The starting design is a nanobody that meets its target, the F subunit of a vacuolar H+-transporting two-sector ATPase from Entomospira, with all three CDR loops and some framework.

Target: MQYYVIGGEDVVLGFHMAGVAGSAVHDEEEVKESFREALSRSDVSVILIEESMADLIRDDVDNYIFSHEFPLICEIPGTQGRDQSRPSLRDLAVRAMGVKI

Starting nanobody, numbered sequentially rather than by an antibody scheme: QVQLVESGGGLVQAGGSLRLSCAASGSEGIILLMGWYRQAPGKQRELVATISISGRTSYADSVKGRFTISRDNAKNTVYLQMNSLKPEDTAVYYCRHYVARINDPDSYWGQGTQVTVSS

The two are predicted to dock like this:
Amino acid sequence: MQYYVIGGEDVVLGFHMAGVAGSAVHDEEEVKESFREALSRSDVSVILIEESMADLIRDDVDNYIFSHEFPLICEIPGTQGRDQSRPSLRDLAVRAMGVKI
Amino acid sequence: QVQLVESGGGLVQAGGSLRLSCAASGSEGIILLMGWYRQAPGKQRELVATISISGRTSYADSVKGRFTISRDNAKNTVYLQMNSLKPEDTAVYYCRHYVARINDPDSYWGQGTQVTVSS
Repeated sequence: MQYYVIGGEDVVLGFHMAGVAGSAVHDEEEVKESFREALSRSDVSVILIEESMADLIRDDVDNYIFSHEFPLICEIPGTQGRDQSRPSLRDLAVRAMGVKI
Repeated sequence: QVQLVESGGGLVQAGGSLRLSCAASGSEGIILLMGWYRQAPGKQRELVATISISGRTSYADSVKGRFTISRDNAKNTVYLQMNSLKPEDTAVYYCRHYVARINDPDSYWGQGTQVTVSS
């Protein structure tokens, strides 16, 4: 089972430091391409997608979630400095991926 | 390791409301996703609603505007507020938690709670 992350460069870099592969994306077209690529990978069981990127392709994400059980699609927060009530991106990368990071 | 306990099911008349709860106990990592599924007799289990760790929600078309999913991260609990219930909502409702661990890739299911909506 493997994670795959789709997001901005800072998000992807953070997860890459934790050993998680991903694609940095900058606009709607890149998000769609990266999403299709992640879905085509047989080794990916969980897609972590930054919520702002998921919003760019909302219909594609929602249609997939309700028509397929796998891969699991989980929307994650972006790099935000002001909302301390949400898990930080760093905390998510370290804690979710286990101790061997 | 993780045990999920659902509550809040029961018998209700059409147009009524129920609130389901699902609490996790035992050892856990970060819970990436919580969700509710349902299975009516003779039908496949279907996804009803999900809520991500960031609080983003998704709903099946058949329940949009009537059901609300929420989570309490301090209690590792997911809720499903079901309003304007219809007989078609009759099913066993299951909660699911997906826990992010390298050593434990599988999700956890509750045992289910019956919801029966009479006409």

CDR1 rests on target Leu72, Cys74 and the helix around Leu92. CDR2 lies along target Glu75 and reaches Glu51 and Asp55, while the framework covers Ile65 and Phe66. CDR3 touches target Met1, Glu69, Leu72 and Ala96 to Gly98. All structures and binding changes here are computed, not measured.

## Variant 1

What does Ser52Lys do in CDR2?

Prediction: Binding is reduced. Binder Ser52 lies against target Glu75 and hydrogen-bonds to its backbone. Lysine might seem a natural partner for glutamate, but this variant cannot be placed reliably, so the cause is unclear.

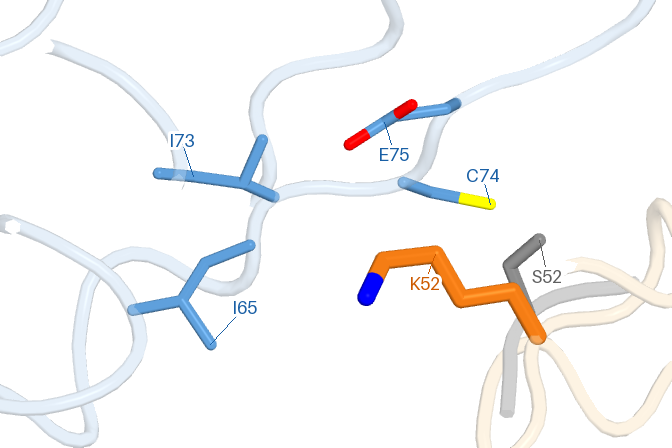
Ser52Lys near target Cys74 and Glu75, with the old side chain gray, the new one orange and target residues blue. In every panel, a dashed line is a polar contact in that particular model; the text counts only contacts that most of the models share.

## Variant 2

How does Arg56Leu/Arg96Tyr fare?

Prediction: Binding is sharply reduced, and the pose is uncertain. Binder Arg56 in CDR2 forms salt bridges with target Glu51, Asp55 and Glu75, and Arg96 in CDR3 forms one with Glu69. Neutral replacements cannot supply these, a likely reason for the loss.

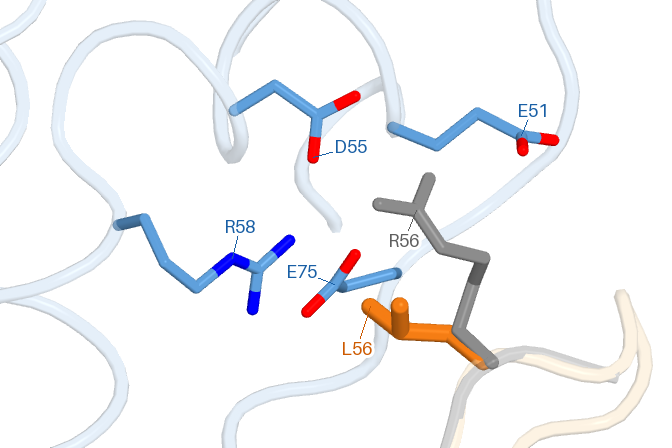
Arg56Leu, overlaid on the earlier pose, near target Glu51, Asp55, Arg58 and Glu75.

## Variant 3

What follows from Leu32Trp/Ser54Asn?

Prediction: The pair is deleterious. Binder Leu32 in CDR1 touches target Cys74, while Ser54 in CDR2 sits against Glu51 and Ile76 and bonds to the Glu75 backbone. Either larger side chain could cause crowding, but there is no dependable pose to check.

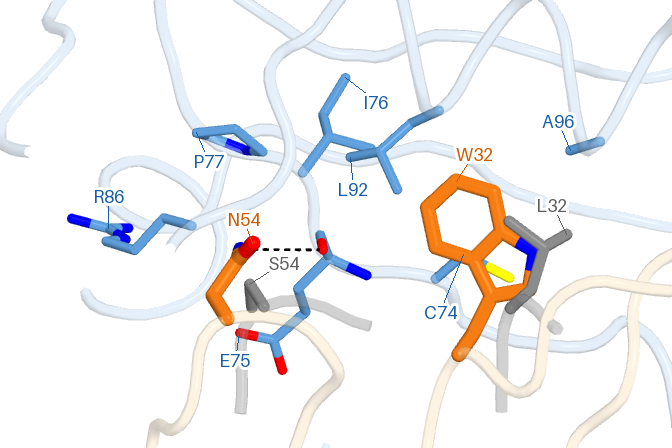
Leu32Trp/Ser54Asn near target Cys74, Glu75 and Ile76.

## Variant 4

What happens with Pro105Val in CDR3?

Prediction: Binding is greatly improved. Proline touches target Met1, whereas valine settles on the hydrophobic strand residue Val46. Binder Asp104 gains a backbone hydrogen bond to target Tyr3, and CDR2 adds contacts with Glu75 and Ile76, although Arg56 loses its Glu75 salt bridge. Removing proline's ring may let the loop fit more closely. This becomes the working design.

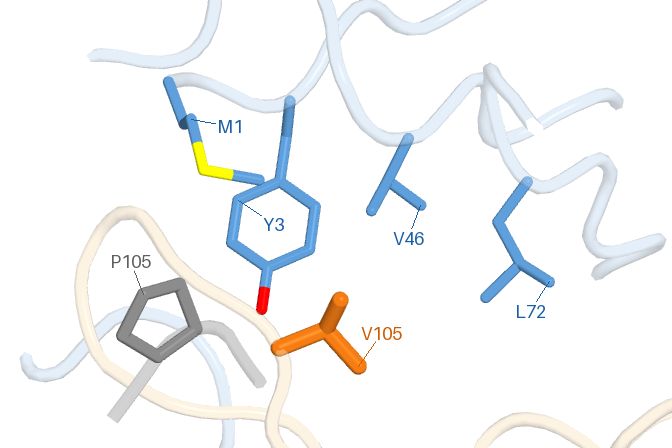
Pro105Val near target Met1, Tyr3, Val46 and Leu72.

## Variant 5

How does CDR2 respond to Thr50Gln/Ser54His?

Prediction: Binding is reduced. Binder position 50 only grazes the target with either side chain. His54 rests on target Pro77, Arg86 and Pro87 but gives up serine's hydrogen bonds to Glu75 and Arg86, which may be the costlier change.

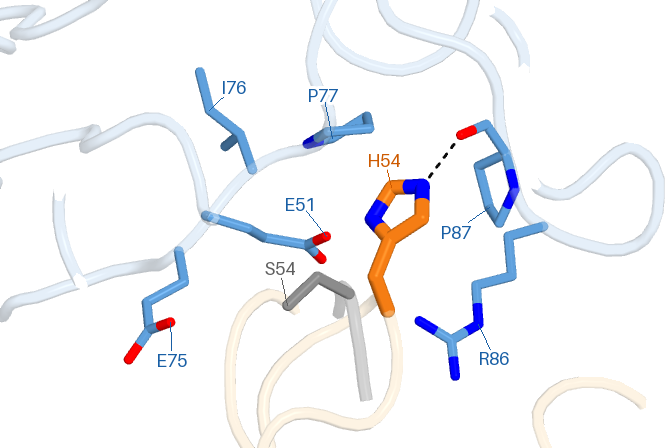
Ser54His near target Glu75, Pro77, Arg86 and Pro87.

## Variant 6

What is the effect of Leu33Tyr in CDR1?

Prediction: The mutation is strongly deleterious. Binder Leu33 makes a hydrophobic contact with target Leu72. A broad, rigid ring may fit poorly here, though the variant's placement is too uncertain to tell.

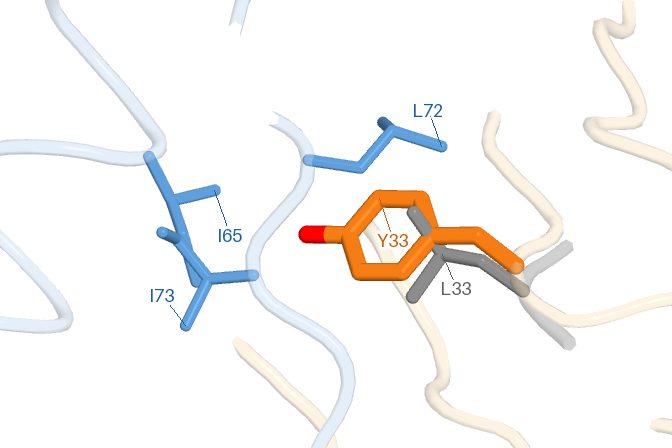
Leu33Tyr near target Ile65, Leu72 and Ile73.

## Variant 7

Where does Ser58Thr/Asp104Ser lead?

Prediction: Binding is much reduced. Binder Ser104 keeps the backbone bond to target Tyr3. In CDR2, Thr58 still touches target Phe66 but loses serine's hydrogen bond to Asp62. Its extra methyl may misalign the hydroxyl, although neither mutation is tested alone.

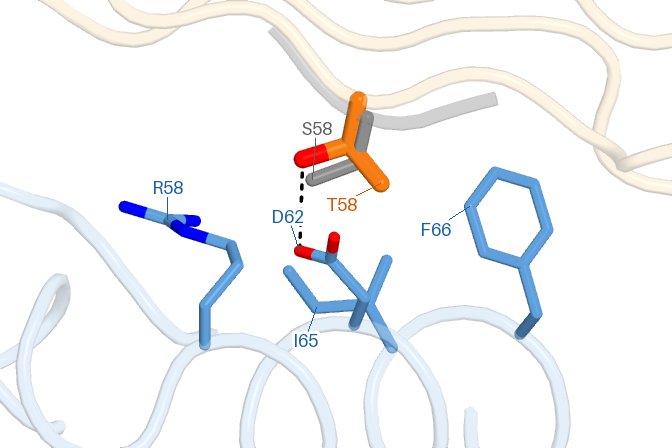
Ser58Thr near target Asp62, Ile65 and Phe66.

## Variant 8

What about Ser54Ile/Tyr98His?

Prediction: The combination is deleterious. In CDR3, binder His98 touches target Leu72 as tyrosine does. Ile54 contacts target Glu51, Glu75 and Pro77, but binder positions 52 and 54 both lose their hydrogen bonds to Glu75. Greasy contact seems a poor substitute along this polar backbone.

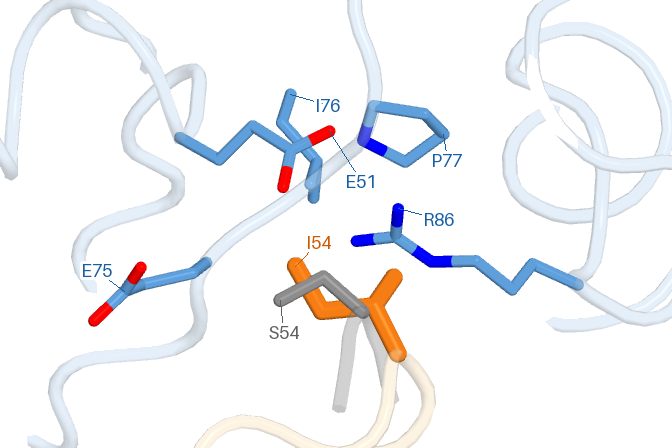
Ser54Ile near target Glu51, Glu75 and Pro77.

## Variant 9

What comes of Ser52Gly/Arg101Gln?

Prediction: Binding is essentially unchanged. In CDR3, binder Gln101 retains arginine's backbone bond to target Tyr3. Gly52 makes no lasting contact and Ser54 loses its Glu75 bonds, but new CDR1 contacts with target Val46, Leu72 and Asp91 may compensate. The working design stays.

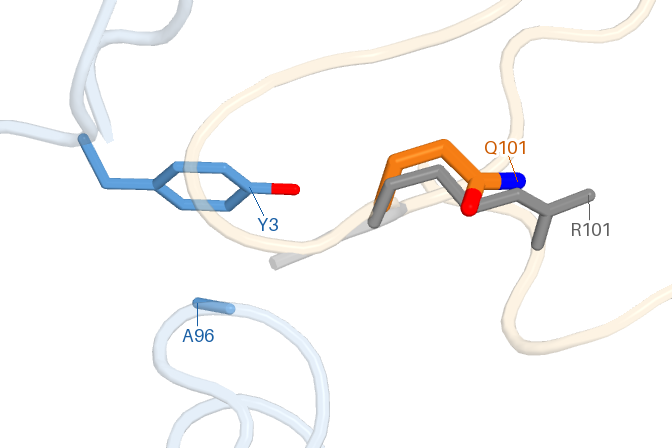
Arg101Gln near target Tyr3 and Ala96.

## Variant 10

How does Leu32Ile/Ser58Trp turn out?

Prediction: Binding is greatly reduced, with no trustworthy pose. Binder Leu32 lies on target Cys74, and Ser58 bonds to Asp62 beside Phe66. Tryptophan may be too bulky for serine's place, though isoleucine's different branching could also matter.

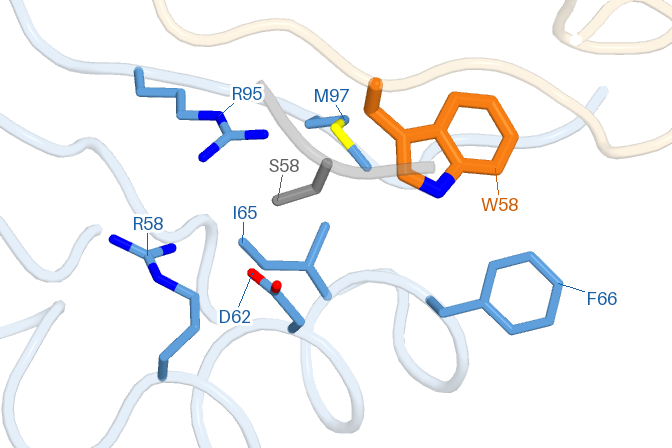
Ser58Trp near target Asp62, Ile65 and Phe66.

## Variant 11

What does Arg56Lys/Tyr98Leu bring?

Prediction: These mutations are strongly deleterious, and the pose is unresolved. Lysine keeps the charge of binder Arg56 but lacks the forked tip that may help it bridge target Glu51 and Asp55. Removing the Tyr98 ring from target Leu72 could contribute too.

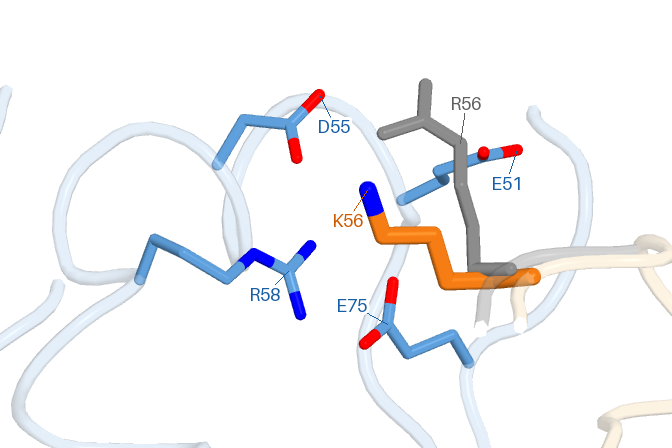
Arg56Lys near target Glu51, Asp55, Arg58 and Glu75.

## Variant 12

How does CDR3 take Asn103Gly/Asp104Gly?

Prediction: The pair is neutral and is not kept. Binder position 103 only brushes the target's N-terminus before and after. Gly104 preserves the backbone bond to target Tyr3, suggesting that both original side chains are dispensable.

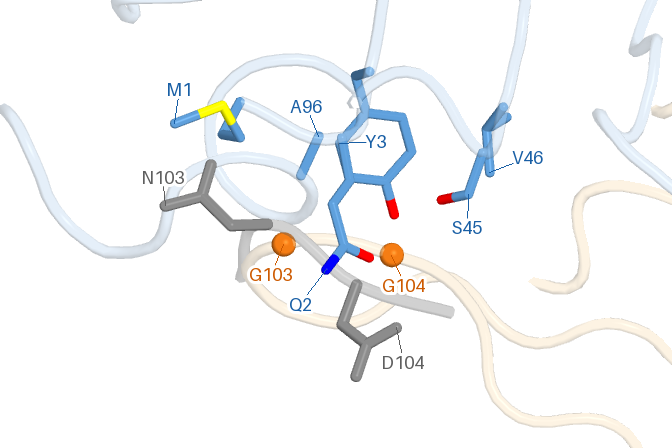
Asn103Gly/Asp104Gly near target Met1, Gln2 and Tyr3.

## Variant 13

What results from Leu33Ile/Tyr59Ile?

Prediction: Binding is improved. Binder Ile33 keeps leucine's contact with target Leu72 and adds Cys74, which Ser52 now touches too. Position 59 in CDR2 merely skims target Phe66 either way. Closer packing on the strand is a plausible cause, though neither mutation is isolated. Both join the working design.

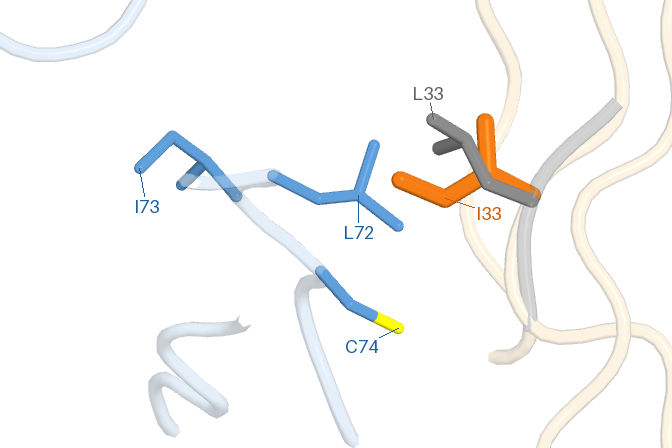
Leu33Ile near target Leu72, Ile73 and Cys74.

## Variant 14

What does Ser52Pro/Ser58Met do to CDR2?

Prediction: Binding is sharply reduced. Binder Pro52 still touches target Glu75 but loses the bond to its backbone and the Cys74 contact. Met58 spreads across target Asp62, Ile65 and Phe66 without serine's Asp62 bond. The added packing apparently cannot replace the polar contacts.

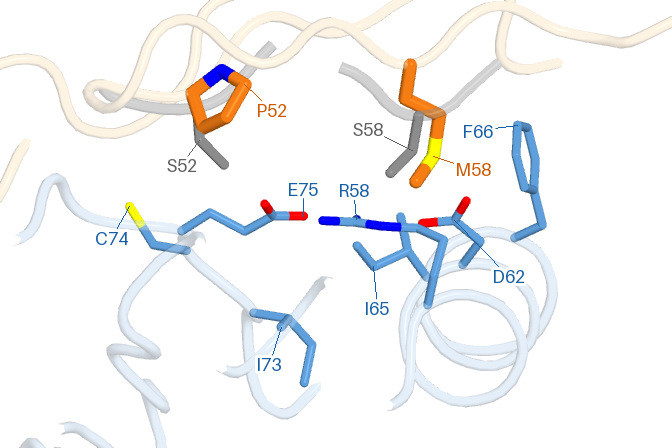
Ser52Pro/Ser58Met near target Asp62, Phe66, Cys74 and Glu75.

## Variant 15

And Ser52Ala/Ile102Leu?

Prediction: This variant is deleterious. Binder Ala52 stays against target Glu75 but loses the hydrogen bond and the Cys74 contact. In CDR3, Ile102 rests on target Gly98, whereas leucine only skirts that region. Either loosening could be responsible.

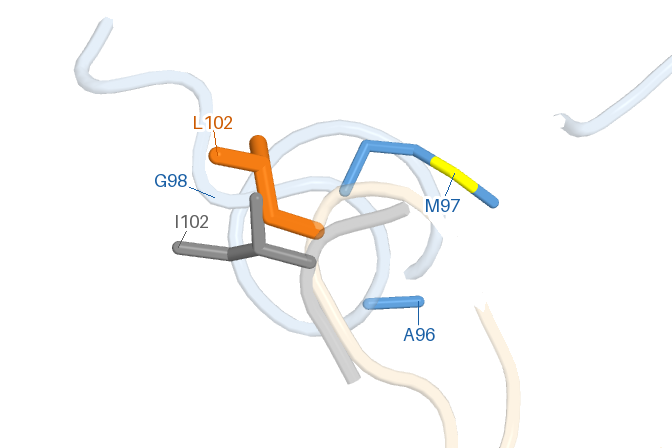
Ile102Leu near target Ala96, Met97 and Gly98.

## Variant 16

What is the outcome of Arg56Ile/Asp104Leu?

Prediction: Binding is much reduced, and no reliable pose emerges. Isoleucine cannot form the salt bridges from binder Arg56 to target Glu51 and Asp55. That is the likelier cause, since position 104 bonds to target Tyr3 through its backbone and tolerates glycine, but leucine could also interfere.

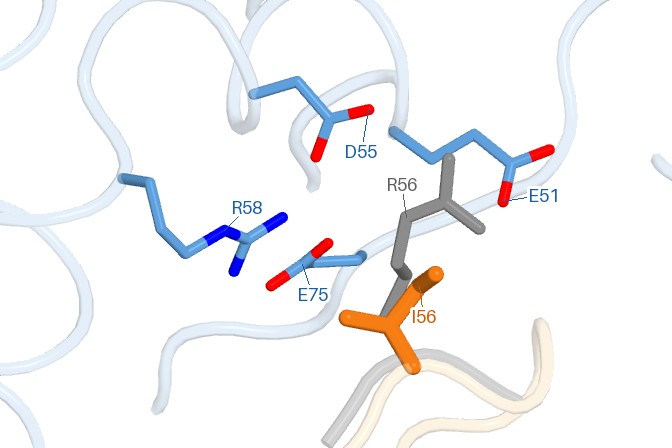
Arg56Ile near target Glu51, Asp55, Arg58 and Glu75.

## Variant 17

How does Ile33Arg/Ser52His compare?

Prediction: The pair is beneficial. Binder Arg33 stays on target Leu72 and hydrogen-bonds to the Ile73 backbone, while His52 keeps serine's bond to the Glu75 backbone. Both positions lose contact with Cys74, and binder Asp104 gains a bond to target Ser45. Arginine's flexible stem and polar tip may suit this strand, although the credit cannot be divided. Both mutations are kept.

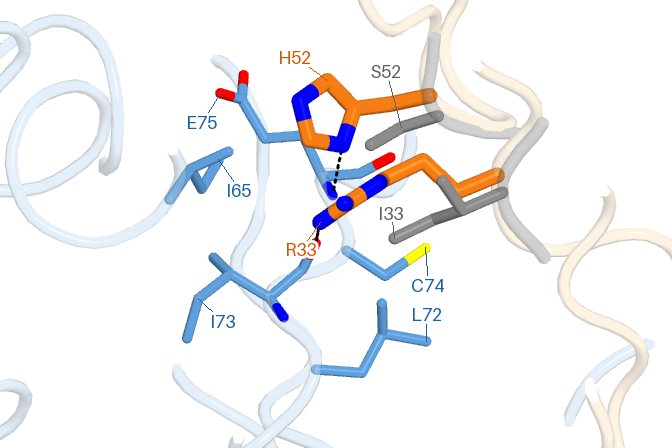
Ile33Arg/Ser52His near target Leu72, Ile73 and Glu75.

## The final design

Variant 17 is the best overall, carrying Leu33Arg/Ser52His/Tyr59Ile/Pro105Val relative to the start. Its predicted binding is greatly improved, and its interface is modelled with confidence.

Final nanobody: QVQLVESGGGLVQAGGSLRLSCAASGSEGIILRMGWYRQAPGKQRELVATIHISGRTSIADSVKGRFTISRDNAKNTVYLQMNSLKPEDTAVYYCRHYVARINDVDSYWGQGTQVTVSS

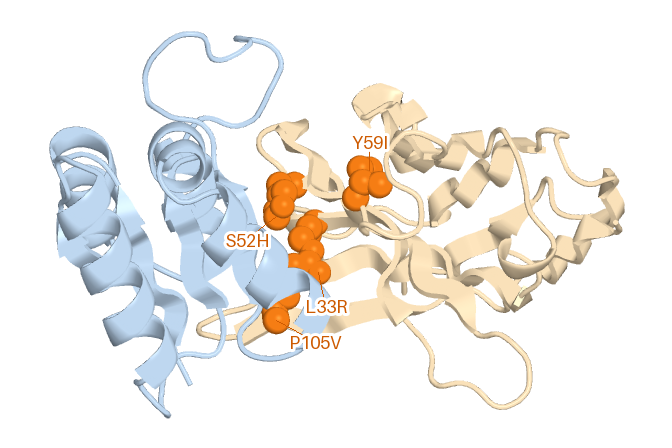
The whole final complex, with the target pale blue, the binder pale orange and side chains that differ from the start as orange spheres.

## What the target wants

The predictions favor a binder that covers the target's strand from Leu72 to Ile76 while hydrogen-bonding to its backbone. Binder Arg33 and His52 do this together, supported by Leu32, Ile53 and Tyr98. Valine at binder position 105, against target Val46 and Leu72, is the clearest single gain.

They also favor keeping binder Arg56 at target Glu51 and Asp55, and small, polar serines at binder positions 54 and 58, facing target Glu75 and Asp62. Every variant replacing one of these three has reduced predicted binding, though each carries a second mutation. Binder positions 101, 103 and 104 seem more forgiving, as they engage the target mainly through backbone or only lightly.

The predictions argue against tyrosine at binder position 33, lysine at 52, proline at 105, and trading CDR2's hydrogen bonds and salt bridges for hydrophobic bulk.